Interviewer: Which surface of the target does the binder cover?

Designer: A mostly helical patch on a DnaA N-terminal domain-containing protein from an unclassified Methylobacterium, with aromatic side chains bordered by polar and charged ones. Every structure and binding effect we discuss is computed, not measured.

Interviewer: The target sequence is: MHVDESVSGGGGSGGGNGSTEAAAAWGRVKRRLRAELGEDVFASWFARLELDCVVGGTARLTVPTRFLKSWIESHYLDRVLNTFKAEVEEIGRIEVGVRGTTAPVRPTRSRRHASLTLS

The starting minibinder, 65 residues long, is: SNALPSARFIRELVDYASEVASEEGGVSERRIRRIVEQAARENPYDELRAANRAFRRVMRVARQQ

This is the structural model for those sequences.
């Protein structure tokens, strides 16, 4: 009995844009972290953490300072990984880098919190 | 770590908190340093707790202006 129905669905391929899907999921990841850690802890360490990209099961996150990179790596890396996996199962690794003065893409959700990341 | 928060840890946390607070409305670096140092004294063997308490206080002050 073989029940493997390989359906070659030609319509929109489901995994064609993983980085966009991962970017959308990043908002949900931050919401989960805020709920688990509380508003104050989230505002301290995670509000400035941004997704740069997802490549090969690695989510590359960025922070504005080396202190925050070291802090997250030392205290929160496993929690971030597990929370990200809950939203994007293929994520198996988190890497944290230090940003320059601009983020590649940073949607501004609140008009009162105008982003300095224009460019 | 079993060590007390180091002077380097305190300085780096003050620098980071100052950058963040300047985005929220500003708090003098001297005031931030006092907050950080007090939290470190209150939590001499738990640098995560010290940092979280210090930062909560800094952000509260910054938003109250």

How do they meet?

Designer: The binder's first helix lays F9, L13 and Y16 against the target's F67, while its third covers the target's W45 and W71 and reaches D40. Each variant is compared with the template, meaning the best design so far.

Interviewer: Rank E19K/E23N in the binder against the template. Which is predicted to bind more strongly?

Designer: Neither; they look equivalent. Binder E19 only grazes target T65, and binder E23 forms a salt bridge with target R48. Neither new side chain keeps a steady contact, which suggests that the bridge is dispensable here.

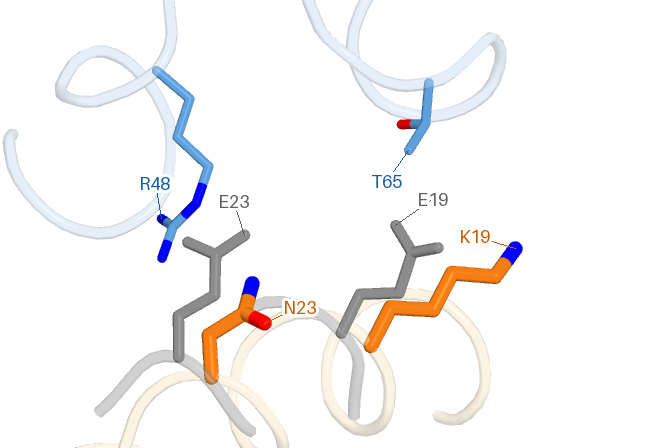
E19K/E23N near target R48 and T65, with old side chains gray, new ones orange and target residues blue. Throughout, dashed lines are the polar contacts of just the one model drawn; the text counts only contacts that most of the models share.

Interviewer: Can the E19Q variant out-bind the template?

Designer: No, it is predicted to tie. Glutamine brushes target P64 and T65, where glutamate brushed T65. With negative, positive and neutral side chains all tolerated, binder position 19 seems peripheral.

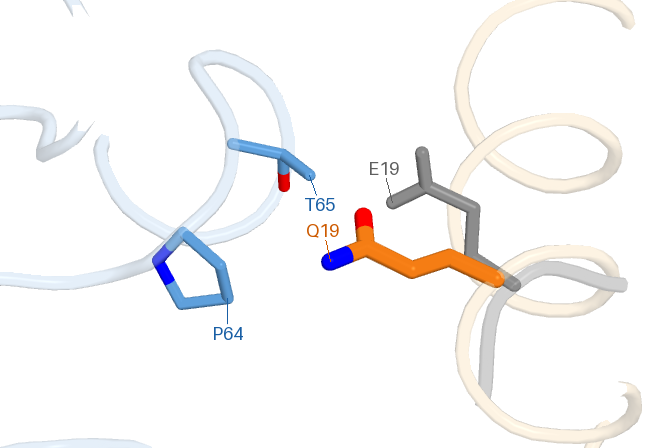
E19Q with target P64 and T65.

Interviewer: Tell me if A51Y compromises binding.

Designer: It doesn't; it plainly strengthens predicted binding and becomes the template. Alanine on the third helix already touches target W45 and W71, but tyrosine offers those tryptophans a whole ring, probably filling space a methyl group cannot. Binder E47 also gains a hydrogen bond to target H75.

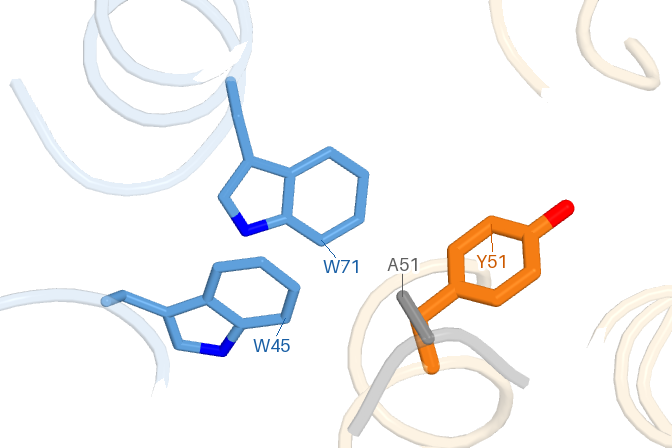
A51Y with target W45 and W71.

Interviewer: I'm curious whether F9D/L13F/V20I/R56A leaves the target bound more firmly.

Designer: No, far less firmly in the prediction, which finds no reliable placement for the binder. In the template, F9 rests on target F67 and W71, L13 on W45 and F67, and V20 on R48, while R56 pairs with target D40. Putting a charge against aromatic rings and removing a salt bridge could both hurt, but I can't separate the replacements.

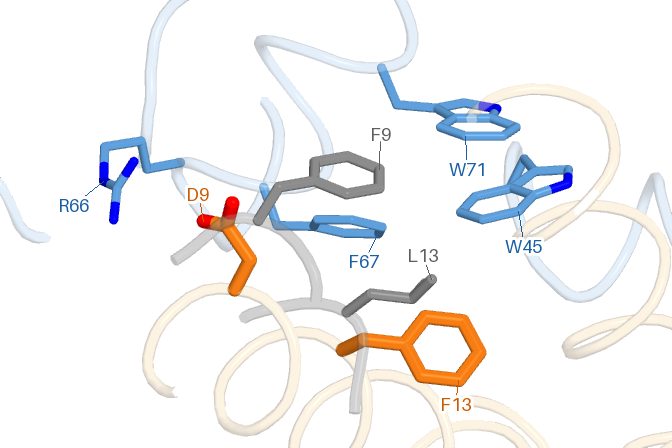
L13F and F9D with target W45, R66, F67 and W71.

Interviewer: Which ranks as the stronger binder, L13F/A21W or the template?

Designer: The template, by a wide predicted margin. The variant has no dependable pose. Binder L13 sits against target W45 and F67, whereas A21 has no steady target contact. Both replacements add bulk to the first helix and might disturb its packing, though neither is tested alone.

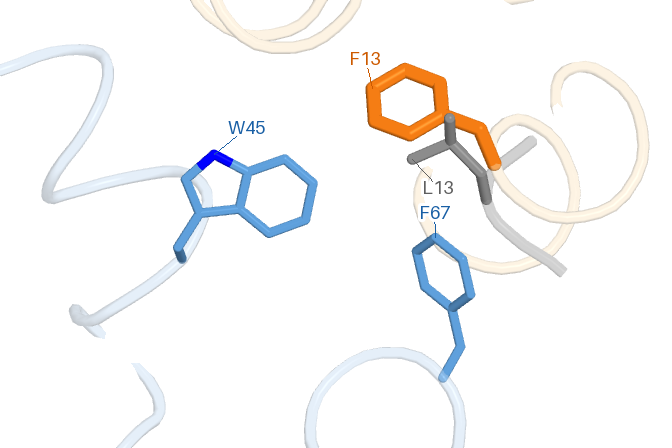
L13F with target W45 and F67.

Interviewer: Can L13I/E47F/Y51F/R56P out-bind the template?

Designer: No, it is predicted to fall far short, and how it would dock is uncertain. It alters the binder's contacts with target W45, F67 and W71, and removes the side chains that bond to H75 and D40. Proline also tends to break helices, making R56P one suspect among several.

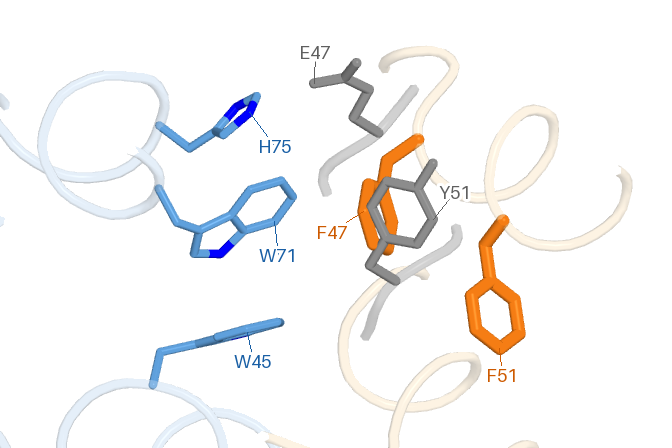
E47F and Y51F, laid onto the template's pose, with target W45, W71 and H75.

Interviewer: Does V20I/N52Q compromise binding?

Designer: Yes, predicted binding is severely compromised, with no trustworthy pose. In the template, V20 leans on target R48, and N52 touches target V41 and hydrogen-bonds to W45. Each replacement adds just one carbon, and the contacts don't explain so large a loss.

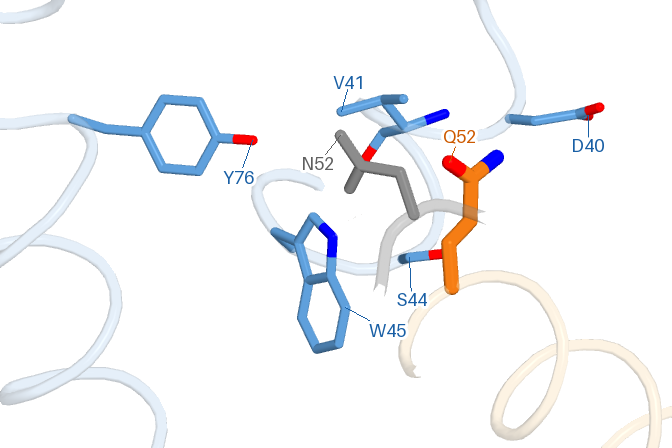
N52Q with target D40, V41, S44, W45 and Y76.

Interviewer: Would F55Y leave the target more firmly bound?

Designer: No, far less firmly, as modelled, and the binder finds no convincing position. F55, on the third helix, lies against target S44 and W45. The only addition is a hydroxyl, so I infer that this site lacks room for it or cannot satisfy a polar group at the ring's tip.

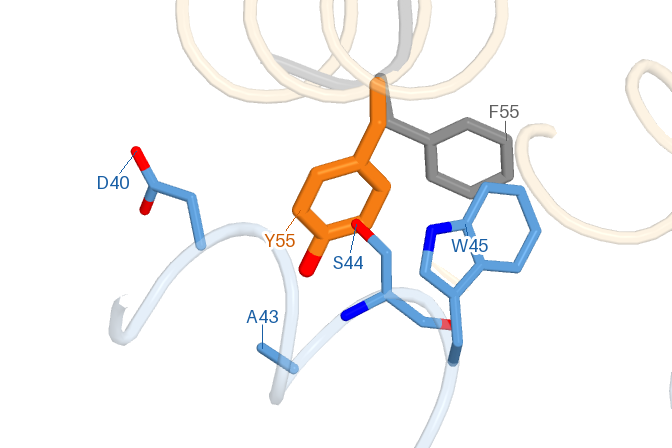
F55Y, laid onto the template's pose, with target D40, A43, S44 and W45.

Interviewer: How does Y16F/E47L rank against the template?

Designer: The template is predicted to bind far more strongly, and the variant's placement is unresolved. Binder Y16 nestles among target W45, R48, F67 and L68 and hydrogen-bonds to the S44 backbone. Binder E47 touches target W71 and bonds to H75. The new side chains can make neither hydrogen bond, but this pair can't tell us which loss matters.

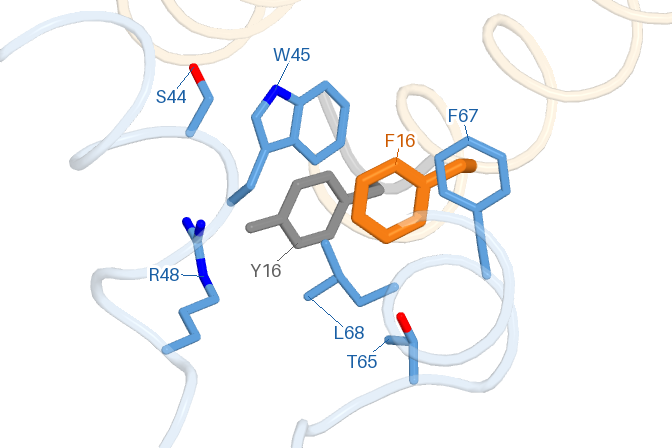
Y16F with target S44, W45, R48, T65, F67 and L68.

Interviewer: Can R8E/L13F/L48Y/N52Q out-bind the template?

Designer: Yes, by a large predicted margin, and it becomes the template. Binder Q52 hydrogen-bonds to target D40, S44 and W45, where the shorter asparagine bonded only to W45. Binder Y48 keeps leucine's contacts with target W71, H75 and Y76 and adds hydrogen bonds to W45 and Y76. E8 has no steady contact, but it removes a positive charge near target R66. F13 stays on target F67 while losing W45.

Elsewhere, binder F9, Y16 and Y51 pick up target S70, P64 and F67 respectively, and E47 loses its bond to H75. No single replacement can claim the gain. L13F and N52Q both appeared in variants that fared badly, so the accompanying changes evidently matter.

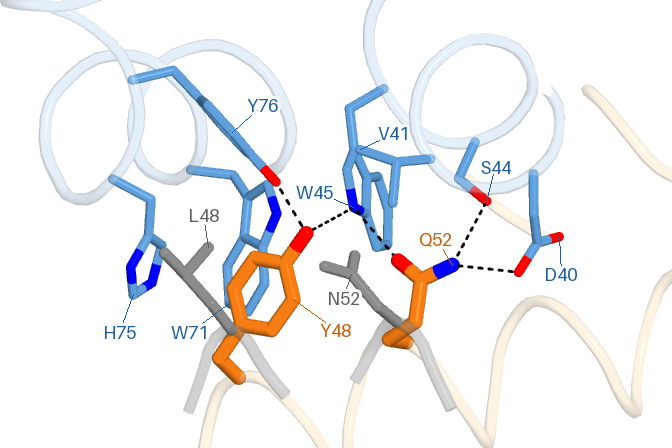
L48Y and N52Q with target D40, V41, S44, W45, W71, H75 and Y76.

Interviewer: Tell me if F9L/Y48L compromises binding.

Designer: It doesn't; predicted binding plainly improves, and this is the new template. Binder L9 keeps target F67 but gives up S70 and W71. L48 loses the tyrosine's hydrogen bonds while still touching target W71, H75 and Y76, so those bonds are not essential. Binder E12 gains a salt bridge to target R66, E47 regains its bond to H75, and Y16 leaves P64. Perhaps the smaller side chains let the helices settle better, though their effects are not separated.

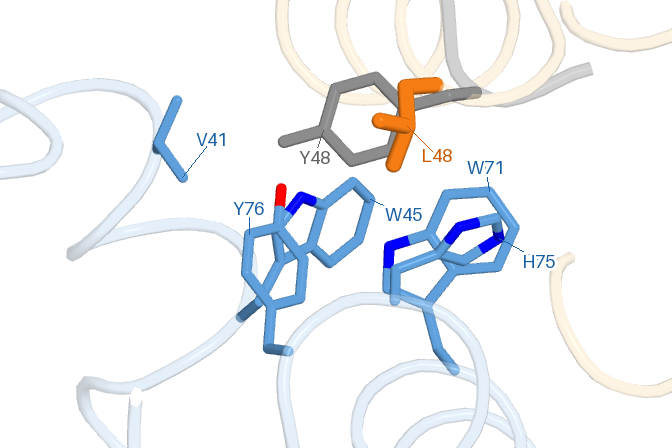
Y48L with target V41, W45, W71, H75 and Y76.

Interviewer: I'm curious whether G25A/Q52E holds the target more firmly.

Designer: No, plainly less firmly in the prediction. Binder position 25 is in a loop and has no steady target contact either way. At 52, glutamate loses glutamine's hydrogen bonds to target D40, S44 and W45 and puts a negative charge beside D40. That repulsion is the likelier cause, even with binder R56 now lying against D40, though the loop change may contribute.

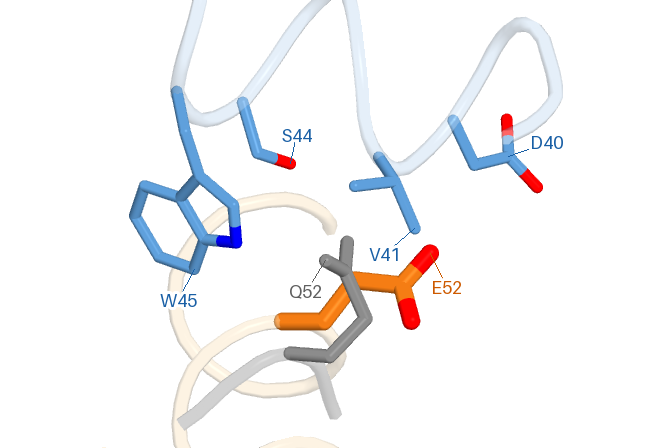
Q52E with target D40, V41, S44 and W45.

Interviewer: Rank V20W against the template.

Designer: The template is plainly stronger in predicted binding. Valine and tryptophan both rest on target R48, so the big ring finds no new partner. It may crowd this edge of the interface, but the contacts alone don't show why it loses.

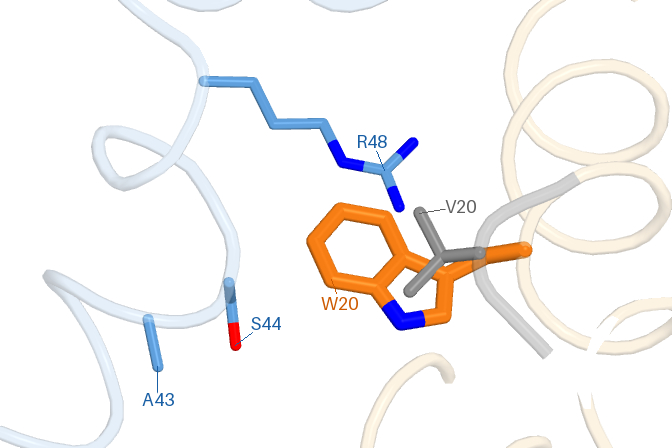
V20W with target A43, S44 and R48.

Interviewer: Can Y16F on its own out-bind the template?

Designer: No, the prediction is a tie. Phenylalanine loses the hydrogen bond to the target's S44 backbone but still sits among W45, T65, F67 and L68. Binder E12 gains a hydrogen bond to target S70, and E23 loses its bridge to R48. The ring seems to matter more than the hydroxyl. That casts suspicion on E47L in the earlier pair, although the template was different then.

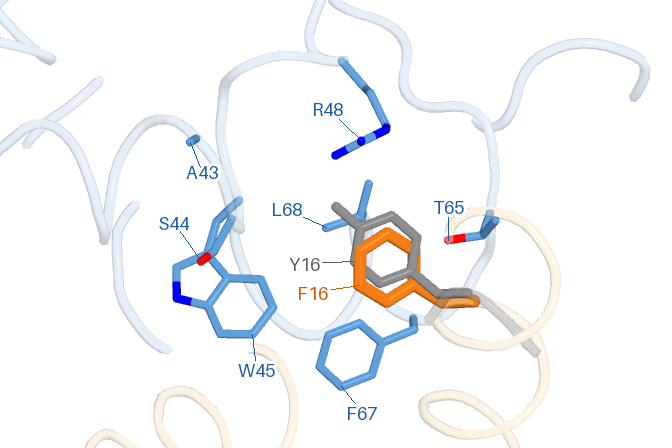
Y16F with target A43, S44, W45, R48, T65, F67 and L68.

Interviewer: Is binding compromised by Y16F/V20I/Q52D/F55H?

Designer: Yes, heavily in the prediction, with no credible pose. Y16F is tolerated alone, which points to the others. Aspartate at binder 52 would bring a short, negative side chain near target D40, and histidine at 55 a more polar ring against S44 and W45. V20I, beside target R48, has fared badly in each combination but never appears alone.

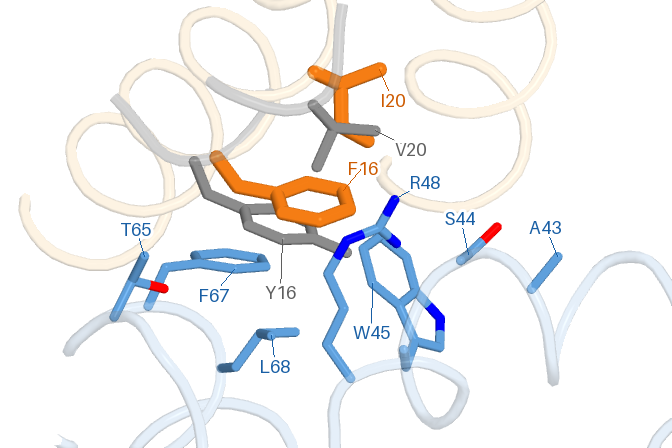
Y16F and V20I, laid onto the template's pose, with target A43, S44, W45, R48, T65, F67 and L68.

Interviewer: Does F13W/E19V/Q52K/F55L leave the target bound more firmly?

Designer: No, far less firmly by prediction, and the docking is uncertain. The variant enlarges the binder's ring on target F67, changes the peripheral position 19 and removes the ring on S44 and W45. Lysine might complement target D40, but it cannot both donate and accept hydrogen bonds as glutamine does. Any of these could contribute.

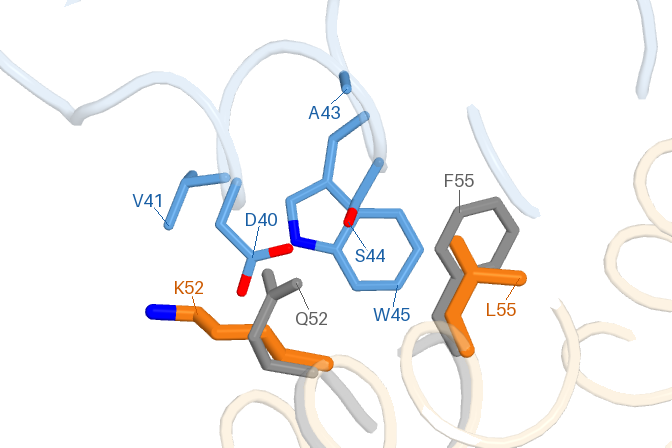
Q52K and F55L, laid onto the template's pose, with target D40, V41, A43, S44 and W45.

Interviewer: Which binds more strongly, E47K/F55W or the template?

Designer: The template is predicted to be plainly stronger. Binder K47 still touches target W71 but loses the hydrogen bond to H75. W55 stays on target S44 and W45 and adds a hydrogen bond to S44, while binder L4 picks up target S70. Those gains apparently fail to offset the charge reversal, the larger ring, or both.

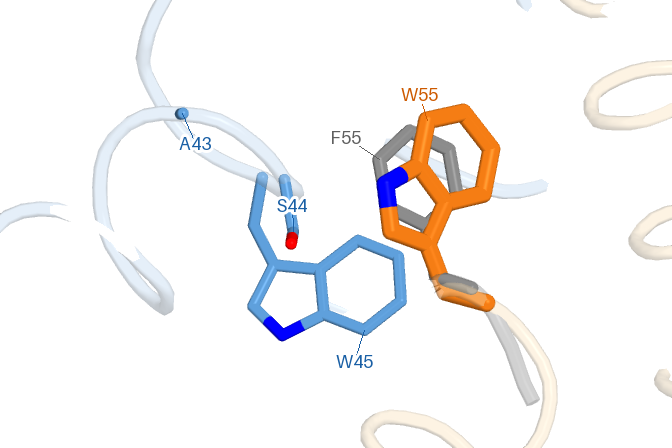
F55W with target A43, S44 and W45.

Interviewer: Which design comes out best overall?

Designer: The one carrying R8E/F9L/L13F/A51Y/N52Q, with position 48 back at leucine. It is predicted to bind far better than the start, with a confidently modelled interface in which binder E8 and E12 both form salt bridges with target R66.

Its sequence is: SNALPSAELIREFVDYASEVASEEGGVSERRIRRIVEQAARENPYDELRAYQRAFRRVMRVARQQ

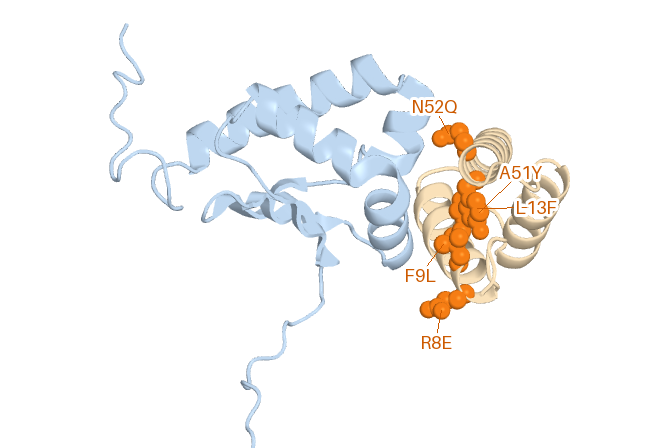
The whole final complex, with the target pale blue, the binder pale orange and side chains that differ from the start as orange spheres.

Interviewer: What does this target want from a binder?

Designer: The predictions favor hydrophobic cover for the target's W45, F67 and W71. On the binder, that means tyrosine at 51, phenylalanine at 55 and either ring at 16, supported by phenylalanine at 13 and leucines at 9 and 48. Around that core, they favor glutamine at 52 for target D40, S44 and W45, glutamates at 8 and 12 facing R66, glutamate at 47 for H75, and arginine at 56 for D40. Several of these preferences rest on combined replacements. Positions 19 and 23 look permissive.

The clearest things to avoid are tyrosine at 55 and tryptophan at 20, each unfavorable alone. With less certainty, the predictions also argue against a charge at 52, isoleucine at 20, other substitutes for F55, and giving up the glutamate at 47.